# Designing a minibinder for an ASCH domain

How can a small helical protein hold a surface that mixes positive charge with greasy side chains? Charged groups need partners to make up for the water they lose, while nonpolar groups need a close fit. The target here, an ASCH domain-containing protein from Nanoarchaeota, poses both problems.

Target sequence: MKHLQFLRRYKDALLSGEKKLTIRTTKPNLRKGDTFIAHCGGRVIGKFKVIDIYLKKIKDITEEEAKLDGFSSKEELLRELRSYYRGLNENKEVVIIKFEPLEIFKDEISSEDFAWGGRKIDPVELAKLLLEKDDRLTEKHREYLEILIKEGSIRKAAIKLGGLNKRGIFRKILREGFIRLKRKGII

Starting binder: MSFREEYMEIFEEFYELLKRDPEAFFERFRDFARGEFGPSPGLERFLDEVERTLRKLLREGRLEEAREYLEDVFYLFHMYMVFGEDLELR

In silico complex, binder last:
């Protein structure tokens, strides 16, 4: 399942189906016909289908493409793009993704709850599950997860390892383990 | 405490730093992101965009919008942690 993230300013336009295009500076891992989940401001908006994906120079963007992106004019769109892109060059190529809604979720669903089947995931409880079920953990990663369980939070565990800059170690182990268990259908 | 709740605590710490000392914020925020995800050209490109956007908003006195933008960046980081999808917010 693919996911795209949108700035919260686009929430209403995505919910209404009015926004049917996004302009990106990098190619996402998406192709024509793919389905993606749109997220906006920590909320799941809905399921969308990629209708088309193509490269275009900024100068060649049309008024219609600007409207589909959720702007009233090309001029307004270009003003917005300048706030994200250094030294706007009219010959710069961007990726245009056209899409249509398949299903708009009317209920306010948090992106985290959607990803975890409607439950908040506690890092300590995930660590316990990984120690029990993940057969790919190294001995070092097991030691880190045991520290996390003992300390009761990622923050405390990181401080135990020498400072808050160590939080990433725990999050990486938890993320990789979660992905493995999800692929196995355990989660 | 859930992953989301912990990330929101980190967000609040960084937002207070952004208000107090923007230069320290930009240095420490990059270090934080590199520690969470490992350095990569895609991450550095995204961090450059975040810095440019936040500096513009601060310079223009748009502190509320800077808070909202930074919060959306943390939502993106959380989703990237969970799904490993594209690191782009637009």
């Amino acid at each position: 399942m693919k996911h795209l993230q949108f700035l919260r300013r686009y929430k209403d336009a995505l919910l209404s189906g009015e926004k049917k295009l996004t302009i990106r500076t990098t190619k996402p891992n998406l192709r024509k016909g793919d389905t993606f989940i749109a997220h906006c401001g920590g909320r799941v908006i809905g399921k969308f289908k990629v209708i088309d994906i193509y490269l275009k120079k900024i100068k060649d963007i049309t008024e219609e493409e600007a409207k589909l992106d959720g702007f009233s004019s090309k001029e307004e769109l270009l003003r917005e793009l300048r706030s994200y892109y250094r030294g706007l060059n009219e010959n710069k190529e961007v990726v245009i993704i056209k899409f249509e809604p398949l299903e708009i979720f009317k209920d306010e669903i948090s992106s985290e709850d959607f990803a975890w089947g409607g439950r908040k995931i506690d890092p300590v409880e995930l660590a316990k599950l990984l120690l029990e079920k993940d057969d790919r953990l190294t001995e070092k990663h097991r030691e880190y997860l045991e520290i996390l369980i003992k300390e009761g939070s990622i923050r405390k565990a990181a401080i135990k390892l020498g400072g808050l800059n160590k939080r990433g170690i725990f999050r990486k182990i938890l993320r990789e383990g979660f992905i493995r268990l999800k692929r196995k259908g355990i989660i | 405490m859930s992953f989301r709740e912990e990330y929101m605590e980190i967000f609040e710490e960084f937002y207070e730093l952004l208000k107090r000392d923007p230069e320290a914020f930009f240095e420490r925020f990059r270090d934080f992101a590199r520690g969470e995800f490992g350095p990569s050209p895609g991450l550095e490109r995204f961090l450059d965009e975040v810095e440019r956007t936040l500096r513009k908003l601060l310079r223009e006195g748009r502190l509320e919008e800077a808070r909202e933008y930074l919060e959306d960046v943390f939502y993106l980081f959380h989703m990237y942690m969970v799904f490993g999808e594209d690191l782009e917010l637009r």

All structures and binding effects described here are computed, not measured. Each round makes substitutions in the reference, the best binder so far, and only an improvement is carried forward.

## The first helix and the tail

Round 1. How would you describe the impact on binding of E to V at position 6, E to R at position 85 and R to K at position 90?

Result: Strongly negative, the prediction says. In the reference, binder E6 pairs with target R171, while in the tail E85 touches target K2 and H3 and R90 pairs with target D69. The variant cannot be placed reliably, so its contacts are unknown. Losing two acids beside basic residues may contribute.

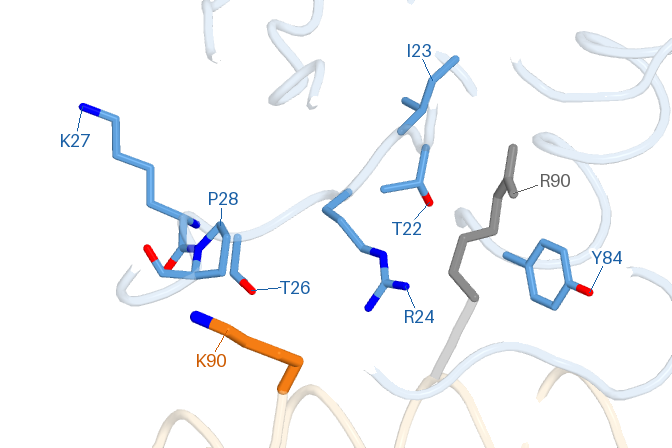
R to K at position 90, with the variant laid onto the earlier pose, shows the old side chain in gray, the new in orange and target residues including R24 and Y84 in blue. In every panel, a dashed line is a polar contact in that particular model; a bond that most other predictions lack is treated as absent in the text.

Round 2. Does the binder attach better after F to W at position 3 and L to M at position 89?

Result: No, it is predicted to attach less well. Binder W3 stays among target W116, P123, I154 and L174, reaching E112 and R171 but leaving I121. In the tail, M89 loses target F6. Either nonpolar replacement may be the poorer fit.

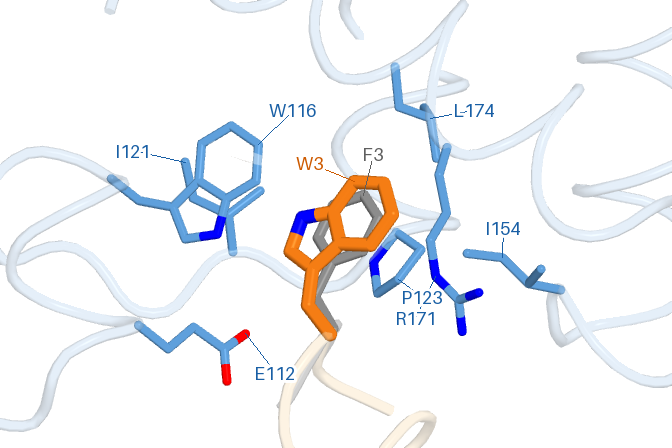
F to W at position 3 is shown with target W116, I121, P123 and I154.

Round 3. Which way does affinity move with E to D at position 6 and T to V at position 53?

Result: Upward, as modelled, and this becomes the reference. The shorter acid trades its salt bridge with target R171 for one with R167 and hydrogen-bonds to the backbone of target R155. On the third helix, V53 rests against target Y84, which the more polar threonine only grazed. Either could explain the gain.

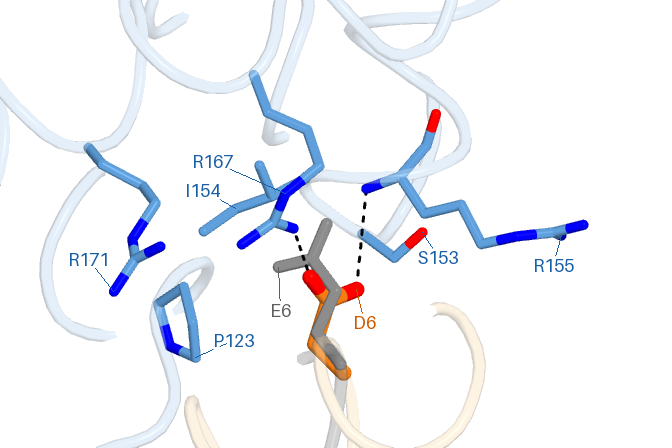
E to D at position 6 is shown with target R155, R167 and R171.

Round 4. Does the binder bind better with M to F at position 1 and F to I at position 32?

Result: No, predicted binding is about the same, so the reference stays. Binder F1 leans on target S153, which methionine only brushed. On the second helix, I32 keeps target L164 and adds N165. Extra contact need not bring a benefit.

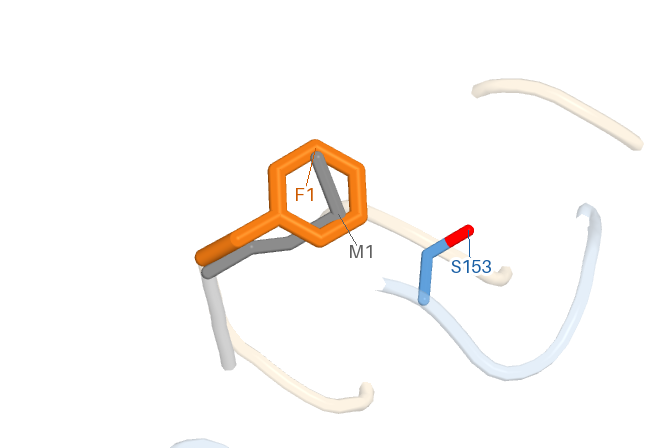
M to F at position 1 is shown beside target S153.

Round 5. What is the impact of M to L at position 1 and E to R at position 88?

Result: Negative for predicted binding. Position 1 hardly engages the target either way. Binder E88, however, hydrogen-bonds with target R24, T25, T26 and Y85. Arginine shifts toward target T26, K27 and P28, giving up much of that network and bringing positive charge to a basic stretch, a plausible cause.

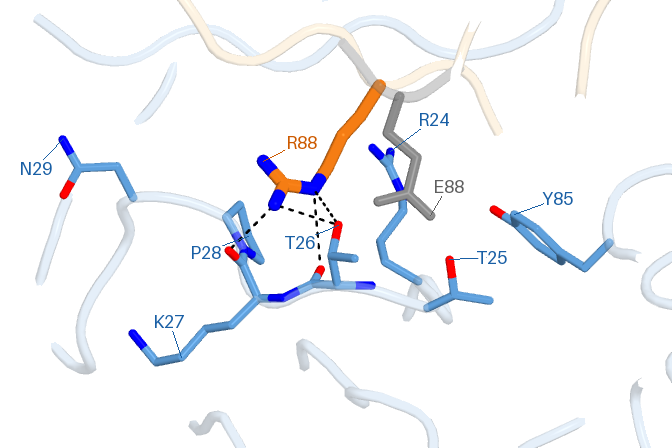
E to R at position 88 is shown with target R24 through N29 and Y85.

## The fourth helix and its neighbours

Round 6. Can you say whether attachment improves after Y to F at position 7 and F to L at position 83?

Result: No, it is expected to weaken. On the fourth helix, L83 keeps target H3 but loses A115, which the ring reached. Binder F7 settles against target R171, while neighbouring D6 switches from target R167 to R171 and loses its bond to R155. The cost could arise at either site.

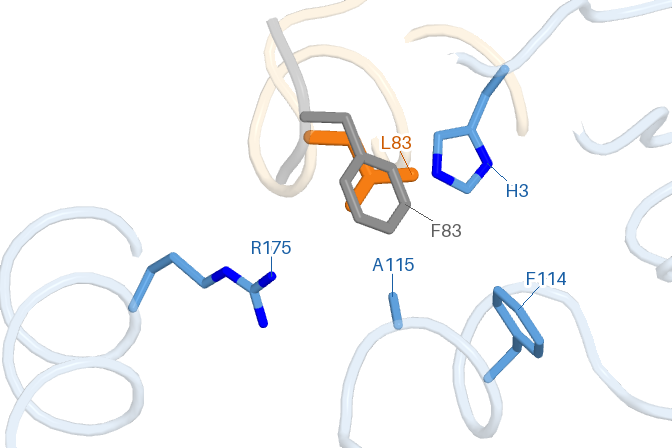
F to L at position 83 is shown with target H3, F114, A115 and R175.

Round 7. In which direction does affinity move with E to K at position 88 and R to Y at position 90?

Result: Sharply downward in the prediction. Neither new residue holds a lasting contact. The hydrogen bonds of binder E88 disappear, along with R90's salt bridge to target D69 and its bonds to target L7 and Y10. The tail appears to need particular polar partners.

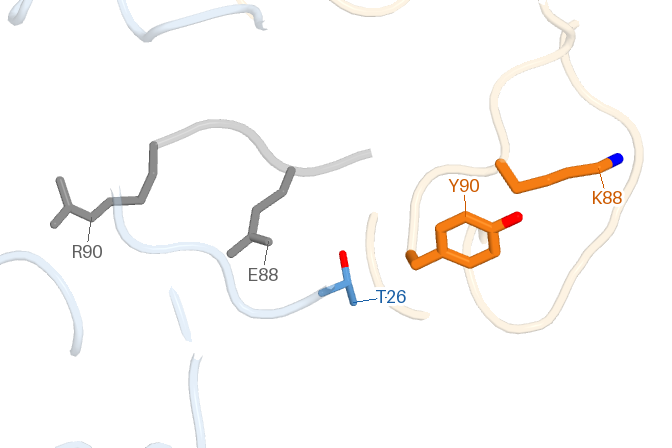
E to K at position 88 and R to Y at position 90 are shown near target T26, with the old binder laid onto the new pose.

Round 8. Is binding better with L to Q at position 76 and L to Y at position 89?

Result: No, it is predicted to be much worse. Binder Q76 still lies against target Q5 and adds a hydrogen bond, but Y89 loses target F6. Binder Y69 also leaves target L7, and D72 loses its bond to the backbone of target R8. The new bond may not repay the cost of taking an amide out of water, or tyrosine may be too bulky.

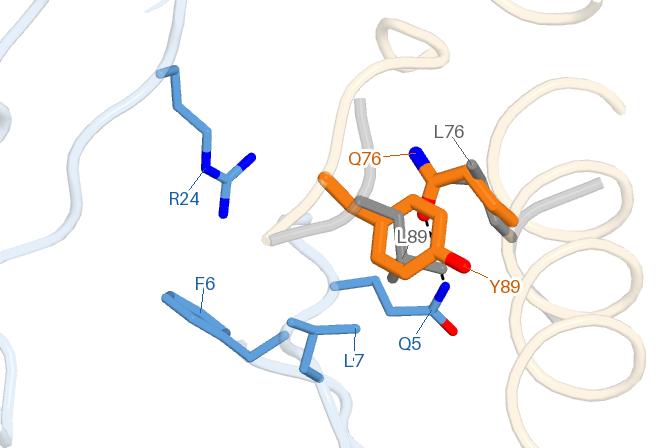
L to Q at position 76 and L to Y at position 89 are shown with target Q5, F6, L7 and R24.

Round 9. How would you describe the effect of Y to W at position 69 and D to F at position 86?

Result: Negative, by the computed binding. In the tail, F86 reaches target L4, R24, T26 and P28, where aspartate made little contact. Yet binder W69 loses target L7, and R90 loses its backbone bond to the same residue. Those losses may outweigh the added packing.

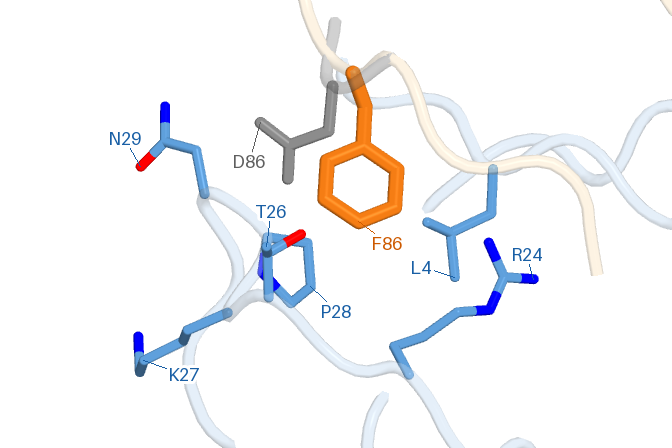
D to F at position 86 is shown with target L4, R24, T26 and P28.

Round 10. Does the binder hold on better after E to T at position 85 and L to Y at position 89?

Result: No, its predicted hold is weaker. Binder T85 touches target H3 just as glutamate did. Y89 keeps target L7 but exchanges Q5 and F6 for Y84. Each replacement of L89 has lost target F6, suggesting that leucine's branched shape suits this spot.

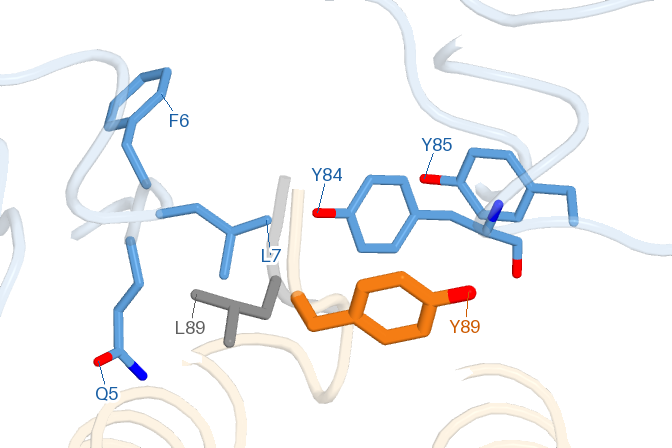
L to Y at position 89 is shown with target Q5, F6, L7 and Y84.

Round 11. Where does affinity go with E to D at position 68 and F to Y at position 83?

Result: Upward, as computed, and both substitutions enter the reference. Binder D68 adds a salt bridge and a hydrogen bond to target R8, which glutamate merely touched. Y83 preserves the ring's contacts with target H3 and A115, and binder M79 gains target H39. The credit cannot be divided between the substitutions.

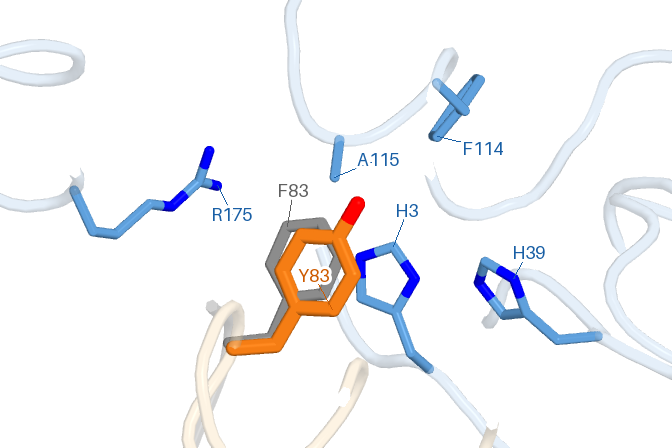
F to Y at position 83 is shown with target H3, H39 and A115.

Round 12. Does the binder bind better with M to H at position 79 and V to L at position 82?

Result: No, modelled binding is far worse. Binder H79 gains a hydrogen bond to target Q5 but loses L4, while L82 keeps target A115 and reaches W116. Farther off, binder D68 and E71 both loosen their contact with target R8. A rigid ring and a larger branch may shift the helix.

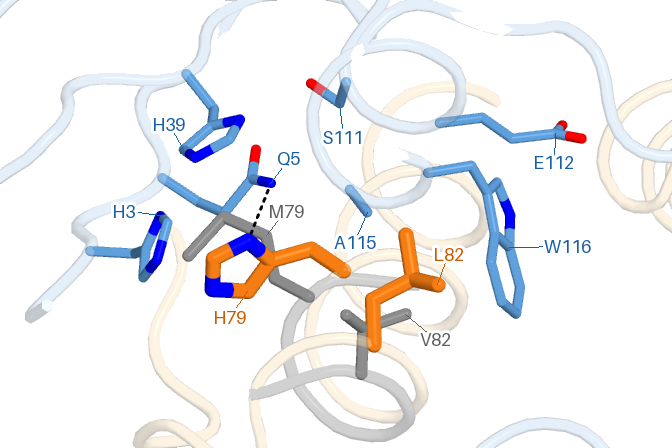
M to H at position 79 and V to L at position 82 are shown with target Q5, H39, A115 and W116.

## Across the helical face

Round 13. What impact would you expect from F to W at position 3, Y to R at position 75 and V to L at position 82?

Result: A strongly negative one on predicted binding. Binder W3 hydrogen-bonds to target I121 but no longer nestles against it or L126. R75 leaves target G41 and G42, where tyrosine lay, and approaches the like charge of target R8. L82 exchanges target R175 for E112. Repulsion and poorer packing may both contribute.

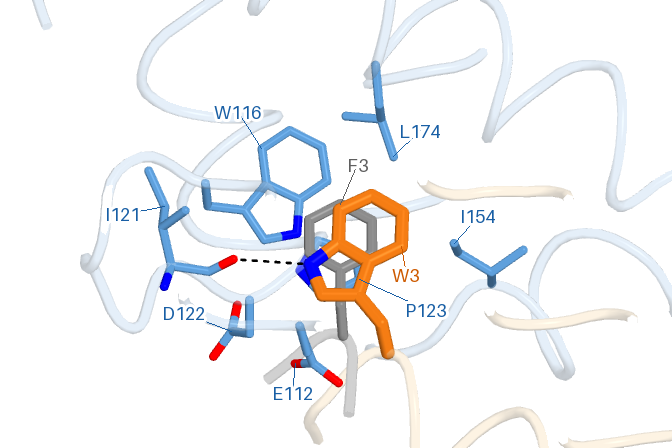
F to W at position 3 is shown with target E112, W116, I121 and P123.

Round 14. Does attachment improve after E to N at position 36, E to R at position 49 and D to E at position 68?

Result: Yes, it is predicted to improve, and the reference takes all three. On the second helix, N36 gives up salt bridges to target R167 and R171 for contact with N165 and a bond to the G168 backbone. On the third, R49 lies against target Y84 and Y85 as glutamate did. Restoring binder E68 removes a salt bridge to target R8. The contacts do not readily explain the gain.

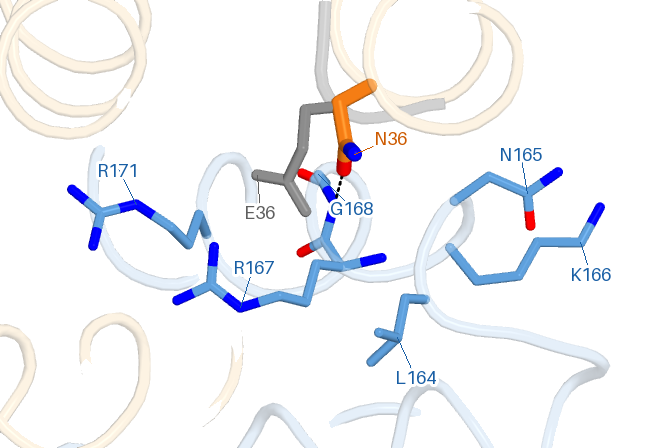
E to N at position 36 is shown with target N165, R167, G168 and R171.

Round 15. Which way does affinity move with K to R at position 56 and Y to R at position 75?

Result: Downward, as modelled, so the reference stands. On the third helix, R56 gains a bond to the backbone of target S83. Binder R75 keeps target G41 and G42 this time and pairs with E112, but again sits near target R8. A neutral ring may suit that setting better.

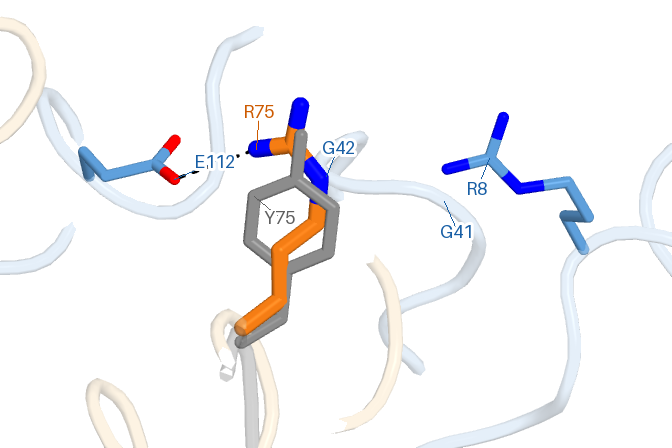
Y to R at position 75 is shown with target R8, G41, G42 and E112.

## The whole interface

The best design comes from round 14 and is predicted to bind far better than the start. It differs by carrying D6, N36, R49, V53 and Y83.

Final binder: MSFREDYMEIFEEFYELLKRDPEAFFERFRDFARGNFGPSPGLERFLDRVERVLRKLLREGRLEEAREYLEDVFYLFHMYMVYGEDLELR

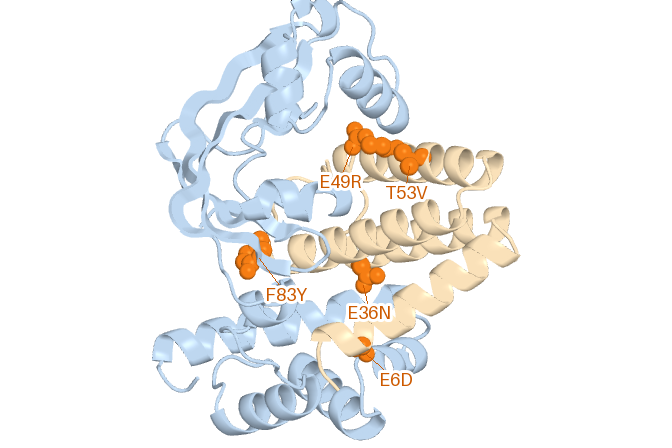
The final complex shows the target in pale blue and the binder in pale orange, with side chains that differ from the start as orange spheres.

Because substitutions always came in groups, preferences at single positions are inferences. On the first three helices, the predictions favor phenylalanine at binder position 3 in the nonpolar patch around target W116, a short acid at 6 near target R167, an amide at 36 by target G168, and arginine at 49 and valine at 53 against target Y84.

On the fourth helix, they favor acids facing target R8, tyrosine at 75 over target G41 and G42, nonpolar L76 and M79 against target Q5, compact V82 by target A115, and an aromatic ring at 83 spanning target H3 and A115. In the tail, they favor E88 bonded to the stretch around target T25, L89 against target F6, and R90 paired with target D69.

They disfavor positive charge at binder positions 75 and 88, extra bulk at 3, 82 and 89, and new hydrogen bonds bought at the expense of existing packing.